The target was a bacterial glycosyl transferase of family 51, possibly a single domain of it.

Target sequence: MAAQPFLKCVIYALALPHIIISRVAELLKLESLEAERHRCLEIIDNHQFSIPIVFLDALITAEDHRNPLHPGIDPIGMIRAVIVFLHKGQIQGASTIEQQFVRVATGKVERTLLRKFREQLLALSLSRRRSKAAIASAYLSVAFFGSKCIGINGINRTFGSDLAKVKPEQALAFVSQLKYPRPLAPSPAWQAKISRRVRALTYPKLRAANKRLKATPNRFSNSIADLSVGATRFGRP

Starting nanobody, numbered sequentially along the chain: EVQLVESGGGLVQTGDSLRLSCAASGSTSDIRTMAWFRQAPGKQRELVARVDDDGSTTYADFAKVRFTISRDTAKQTVYLQMSSLRPEDTAVYYCAVDRGTLYYWGQGTQVTVSS

Here is the predicted structure of the unmutated complex.
Amino acid sequence: MAAQPFLKCVIYALALPHIIISRVAELLKLESLEAERHRCLEIIDNHQFSIPIVFLDALITAEDHRNPLHPGIDPIGMIRAVIVFLHKGQIQGASTIEQQFVRVATGKVERTLLRKFREQLLALSLSRRRSKAAIASAYLSVAFFGSKCIGINGINRTFGSDLAKVKPEQALAFVSQLKYPRPLAPSPAWQAKISRRVRALTYPKLRAANKRLKATPNRFSNSIADLSVGATRFGRP
Amino acid sequence: EVQLVESGGGLVQTGDSLRLSCAASGSTSDIRTMAWFRQAPGKQRELVARVDDDGSTTYADFAKVRFTISRDTAKQTVYLQMSSLRPEDTAVYYCAVDRGTLYYWGQGTQVTVSS
């Protein structure tokens, strides 16, 4: 709680070189970046408010838990990814929601350092101009979740027109399809992967809440019997 | 923790003007966007207009000529001035606020335009 403003400052300080480069690129009015930025902003503006908050919270939990703290890139996640690669040889993703949106919106899946760096510059540029919620809503509105499961249409096909009743665990299961895309014929194996990921994303928060209840009584007690407390309890009011 | 109170709706006749207001209260210092949406019976909710914290505005095509959105940042209130109203403008009008990481919606105010 008290560490959030300090952590935000640290993240921004670590990102400062990228922030400066992003602003210089804007001042130079590099035409290809300007065109891509304009296209991204159109998608964001067309989909602002389109996705209920329960899905935005789930997305943050599943893909970018430091989203409220960073300016569009996550230097802590990038440092961690480098350390894991050096120690275990495993490639881990460090992409923010903003970077993932840029990839989908521009249609460019790049393996070169230059393209990845360009993605970061665009993510920073968009973050200066649009809210976290607007970019997250746009991402979920166009993202690939699997076979016959794309964007807002995929959400509506899964849950119907009344999205107000979607519970946090359902939203977590849905956004987990970003990692484990829905196959044309869903199998028990695929369903097990989704269930395991939802439990992993939920369990640390439940353990933390139970630990707090044993240490001190509070109004966030375990008597809140609906475990819809997952992402919601840790992300906002 | 943003509460939105819409007002100004009602029954009017074709050709009339109407001004909708939406006052935001609570934690309002980080509001990025204020917007008006509408939903006619049997239709999907659609954007009418939005105004960002830098004053830039966006209008739906049907609203560009007849409607004006404005924002009072001191009161954190958004207005929708609707002119030359037509029966097809009959809808529930909703205020929406983007507070950076969260959205807030009002309960809606009914606008009915009779011939």

All structures and binding changes described here were predicted by a computational model, and none was measured.

Round 1 introduced G100R and T101N together in CDR3 of the nanobody. Predicted affinity was far lower. In the starting design, the backbone of G100 hydrogen-bonded to the backbone of target K132 and A133, while T101 rested against target K132. The variant could not be placed on the target with confidence, so its contacts were unknown. An arginine beside target K132 might have brought crowding or charge repulsion, but the two mutations could not be judged separately. The starting sequence remained the working design.

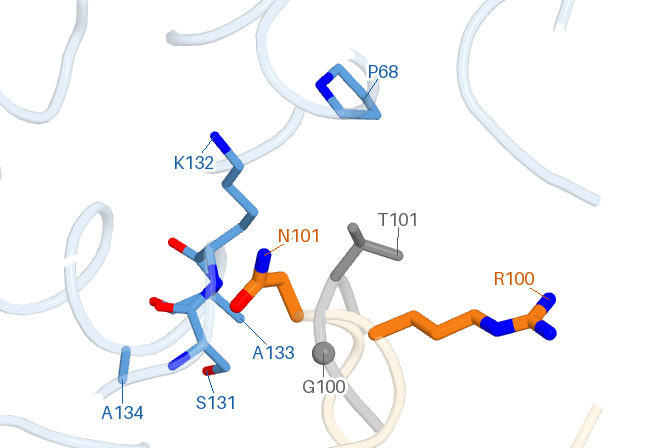
G100R and T101N, laid onto the earlier design's pose, with old side chains in gray, new ones in orange and target P68, S131, K132, A133 and A134 in blue. Only one of the repeated predictions is pictured each time, with dashes for its possible hydrogen bonds; the discussion ignores those that don't recur across predictions.

Round 2 paired A35N in CDR1 with Y103E in CDR3, a combination predicted to be severely damaging. A35 had only grazed target F49. Y103 had lain against target F49, I53, L56 and A133 and hydrogen-bonded to the backbone of F49 and A133. Again, no reliable binding arrangement emerged. Replacing an aromatic ring with a carboxylate in such a nonpolar patch was a plausible cause, although A35N could also have contributed. Neither mutation was kept.

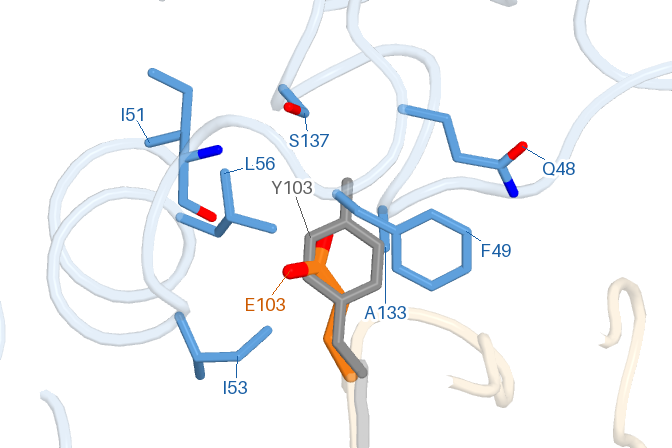
Y103E, laid onto the earlier design's pose, with target residues including F49, I53, L56 and A133.

In round 3, CDR2 received D52T, and the modelled interaction got stronger. D52 had made no consistent contact with the target, whereas T52 sat against target R130. Elsewhere, binder D54 formed a salt bridge with that same arginine, and binder R32 gained a hydrogen bond to the backbone of target R128. Removing an acid near an arginine might have seemed costly, but D52 had not been pairing with it. Threonine probably offered a better surface for the long side chain of R130, leaving the charge pairing to D54. D52T entered the working design.

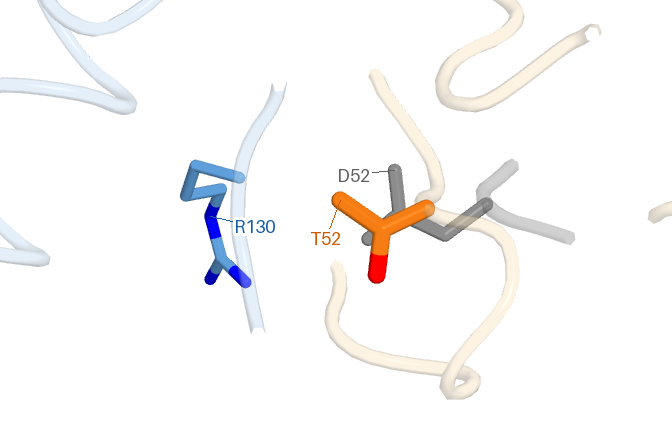
D52T beside target R130.

Round 4 tested T33S in CDR1. The modelled interface deteriorated. T33 had hydrogen-bonded to target Q48 and fitted closely against both Q48 and F49, and serine preserved only the hydrogen bond. Because the two residues differ by a methyl group, the result suggested that this small piece of nonpolar surface mattered. T33 was retained.

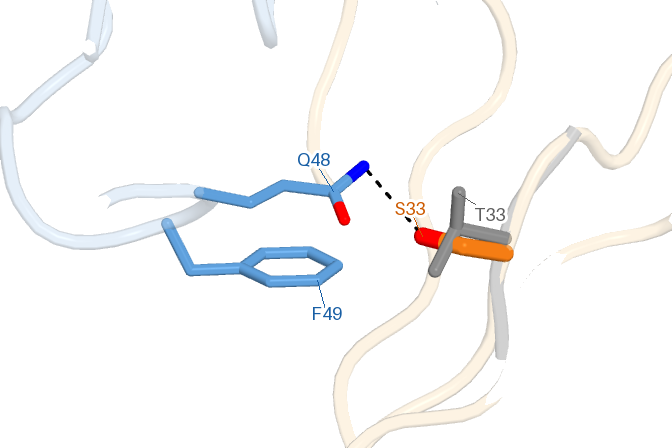
T33S with target Q48 and F49.

The mutation in round 5 was L102S in CDR3, which was predicted to be tolerated, with essentially no change in affinity. In the current model, L102 made only glancing contact with target I53, and serine likewise just brushed target I53 and A133. The hydrogen bond from binder R32 to the backbone of target R128 disappeared without an evident net cost. The leucine had apparently been contributing little. With nothing gained, the working design stayed as it was.

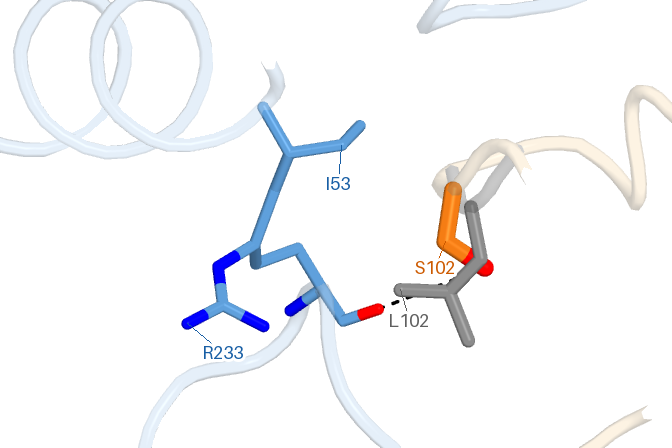
L102S with target I53 and R233.

Round 6 combined G100R with Y103L, and the modelled interaction became much weaker. No dependable placement was found to compare with the backbone bonds from G100 to target K132 and A133, or with the contacts of Y103 around target F49, I53 and A133. Leucine is hydrophobic but lacks the flat ring and hydroxyl of tyrosine. G100R had now appeared in two large predicted losses, each time with another mutation, so its own share remained uncertain. Both changes were dropped.

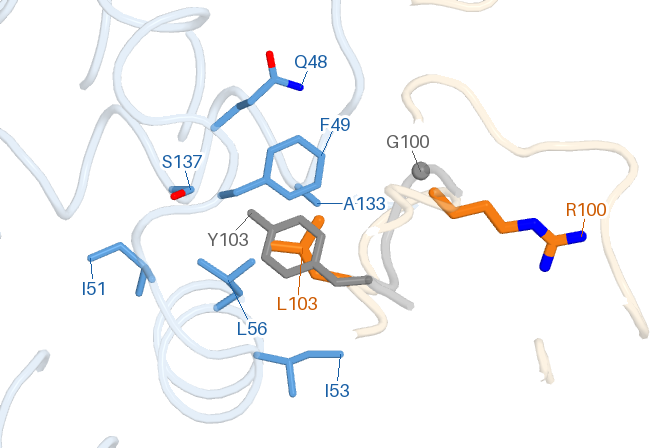
Y103L and G100R, with target residues including F49, I53, L56 and A133.

Round 7 made the single mutation Y103H, which was expected to hurt binding. Histidine stayed against target F49 and A133 but lost the contact with I53. It hydrogen-bonded to the backbone of target Q48 in place of F49 and A133, and binder T101 picked up a contact with target I60. The smaller, more polar ring seemed to fill this hydrophobic patch less well, and the new contacts did not compensate. The working design kept Y103.

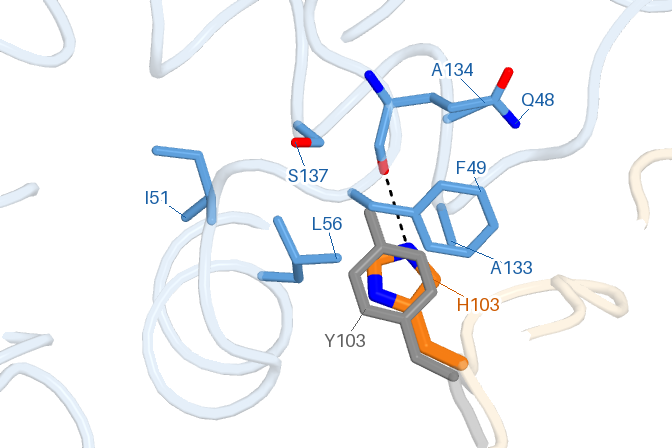
Y103H among target residues including Q48, F49, L56 and A133.

Y103F followed in round 8 and gave a lower predicted affinity than the working design. Phenylalanine lay against target F49, L56, A133 and S137, but the I53 contact and the tyrosine's hydrogen bonds to the target backbone were gone. A new hydrogen bond from the backbone of binder G100 to target S131 did not make up the difference. A ring alone appeared insufficient here, which pointed to a role for the tyrosine hydroxyl. The mutation was set aside.

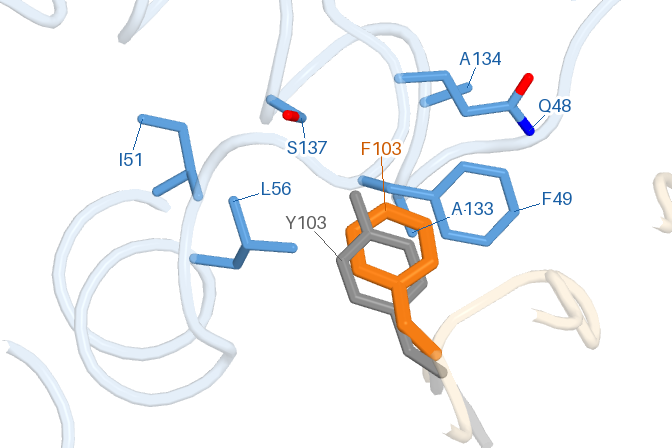
Y103F among target residues including F49, L56, A133 and S137.

Round 9 placed R32Y in CDR1, and the modelled interaction weakened. Tyrosine still touched target R130 and S131, as arginine had, but the hydrogen bond to the backbone of target R128 was lost and the nanobody shifted its position. Although this stretch of the target is rich in arginine, a binder arginine seemed to suit it, probably because its long, flexible side chain could donate hydrogen bonds to backbone carbonyls. R32 stayed.

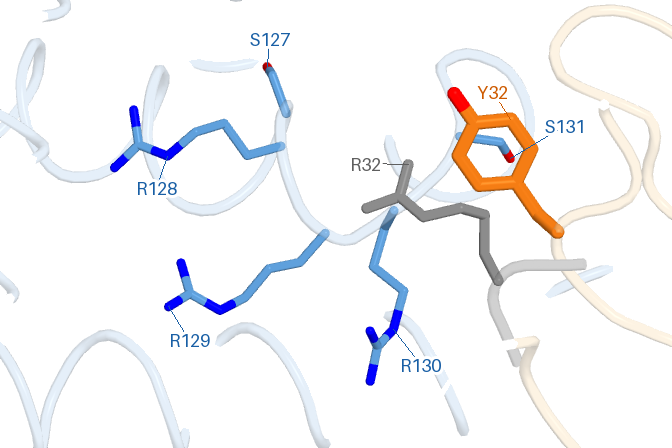
R32Y alongside target S127, R128, R129, R130 and S131.

Round 10 brought G100D into CDR3. The modelled interface improved. D100 made the same backbone hydrogen bonds to target K132 and A133 as glycine had, and the added contacts lay elsewhere: binder R32 with target R129, binder D98 with target S131, and binder T101 with target I60. Aspartate may have steadied the loop by being less flexible than glycine. Its charge may also have suited the basic surroundings, consistent with the poor showing of both G100R variants, although no salt bridge from D100 was seen. The working design now carried D52T and G100D.

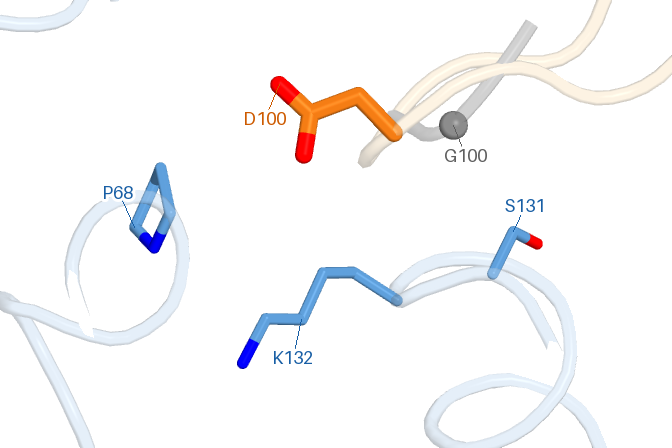
G100D with target P68, S131 and K132.

In round 11, Y103H was tried on this updated background and was again predicted to be damaging. Here Y103 had contacted target F49, L56 and A133, with hydrogen bonds to target S137 and the backbone of I51. Histidine instead touched target F49 and I53 and bonded to the backbone of Q48, while binder D98 lost its close fit against target S131. The details differed from round 7, but in both cases the shorter side chain seemed unable to reach the tyrosine's hydrogen-bond partners. It was not carried forward.

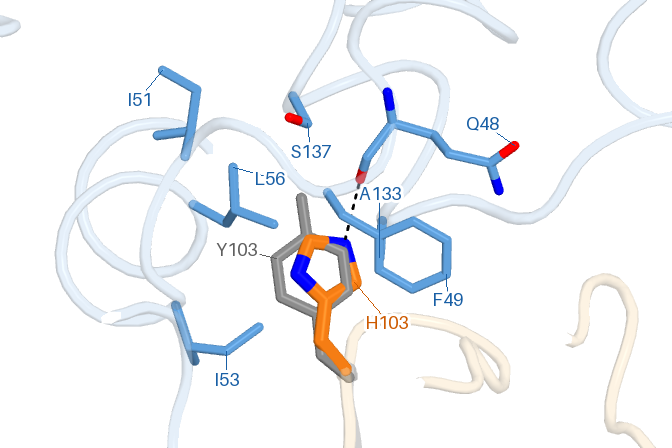
Y103H with target residues including Q48, F49, I51, I53 and S137.

Round 12 tested R32S, and predicted affinity fell. R32 had been hydrogen-bonding to the backbone of target R128 and R129 and lying along R129 and S131. Serine only skimmed target Q48 and S131. The nanobody moved, losing the close contacts of D98 with target S131 and T101 with target I60, though Y103 regained a hydrogen bond to the backbone of target A133. Together with R32Y, this suggested that neither bulk nor a hydroxyl could replace arginine's reach to the target backbone. The working design was unchanged.

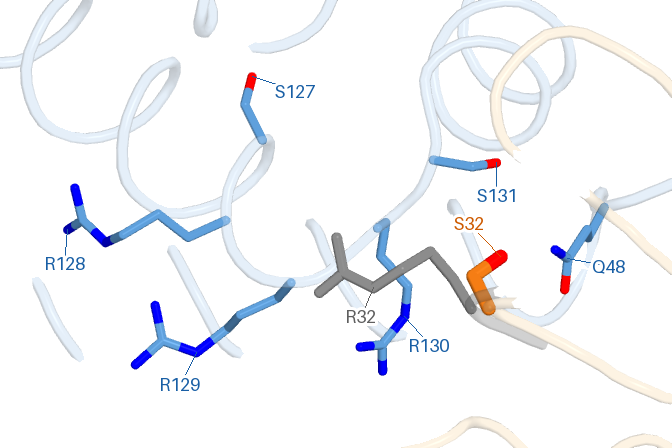
R32S with target Q48 and the stretch from S127 to S131.

Round 13 changed neighbouring CDR3 residues with L102Y and Y104W, a pair predicted to be advantageous. Y102 rested on target I53, as leucine had in the preceding model, and position 104 had no persistent target contact before or after. The nanobody settled differently, with R32 gaining a hydrogen bond to the backbone of target S127. Meanwhile, Y103 gave up its contact with target A133 and its hydrogen bond to S137. These contacts did not clearly explain the gain, and neither mutation could be credited alone. Both joined the working design.

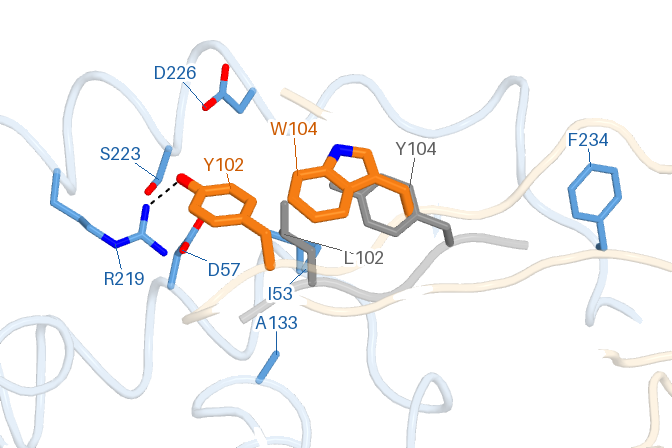
L102Y and Y104W, with target residues including I53, D57 and A133.

Round 14 coupled R50H in CDR2 with Y103S in CDR3. The modelled interface deteriorated sharply. R50 had formed a salt bridge with target D45 and a hydrogen bond with Q48, despite sitting near the like charge of target R130. Histidine touched D45 and Q48 and bonded to the D45 backbone, but the salt bridge was gone. Y103 had covered target F49, I51, I53 and L56 and bonded to the I51 backbone, whereas serine reached only F49. The nanobody shifted, and D98, T101 and Y102 lost their close contacts with target S131, I60 and I53, respectively. Either mutation could have driven the loss, and both were discarded.

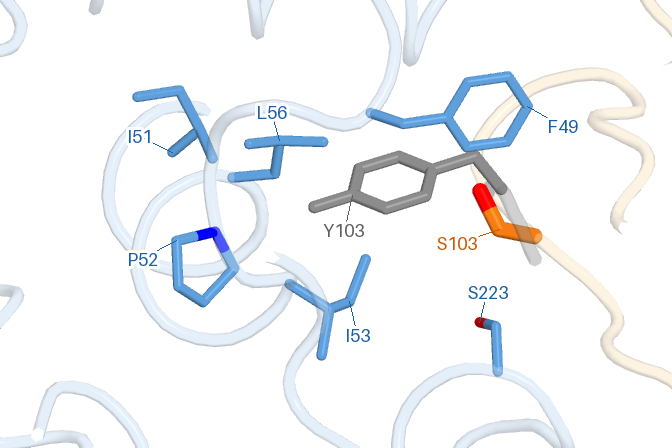
Y103S with target residues including F49, I51, I53 and L56.

The best design overall came from round 13 and carried D52T, G100D, L102Y and Y104W. Its predicted affinity was far higher than that of the starting nanobody, and its interface was modelled with confidence.

Final sequence: EVQLVESGGGLVQTGDSLRLSCAASGSTSDIRTMAWFRQAPGKQRELVARVTDDGSTTYADFAKVRFTISRDTAKQTVYLQMSSLRPEDTAVYYCAVDRDTYYWWGQGTQVTVSS

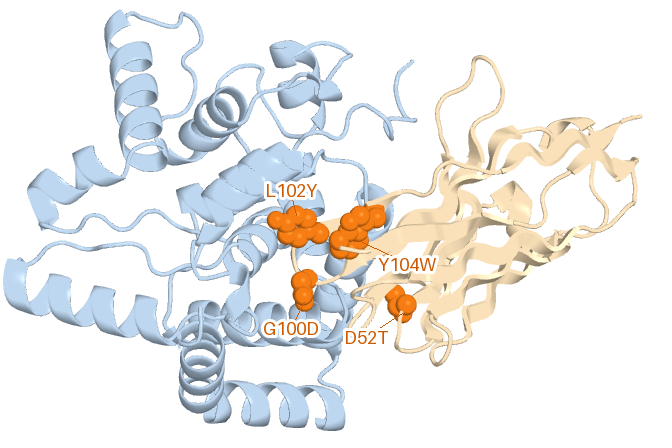
The whole final complex, with the target in pale blue, the binder in pale orange and the side chains changed by D52T, G100D, L102Y and Y104W as orange spheres.

Overall, the predictions favored a binder that surrounded target F49, here with T33, A35, F37, A96, D98, Y103 and W105. At binder position 103 they preferred tyrosine, apparently for both a ring against the hydrophobic patch and a hydrogen-bonding hydroxyl. Threonine suited position 33, beside target Q48 and F49, and position 52, against target R130. Along the basic target stretch from S127 to A133, they favored arginine at 32 for its backbone hydrogen bonds and aspartate at 100 with its backbone pairing intact. The salt bridge from binder R50 to target D45 and the aromatic residues at 102 and 104 also looked worth keeping, though the evidence came from paired mutations. The predictions argued against replacing Y103 or R32, against trimming T33 to serine and, less certainly, against arginine at position 100.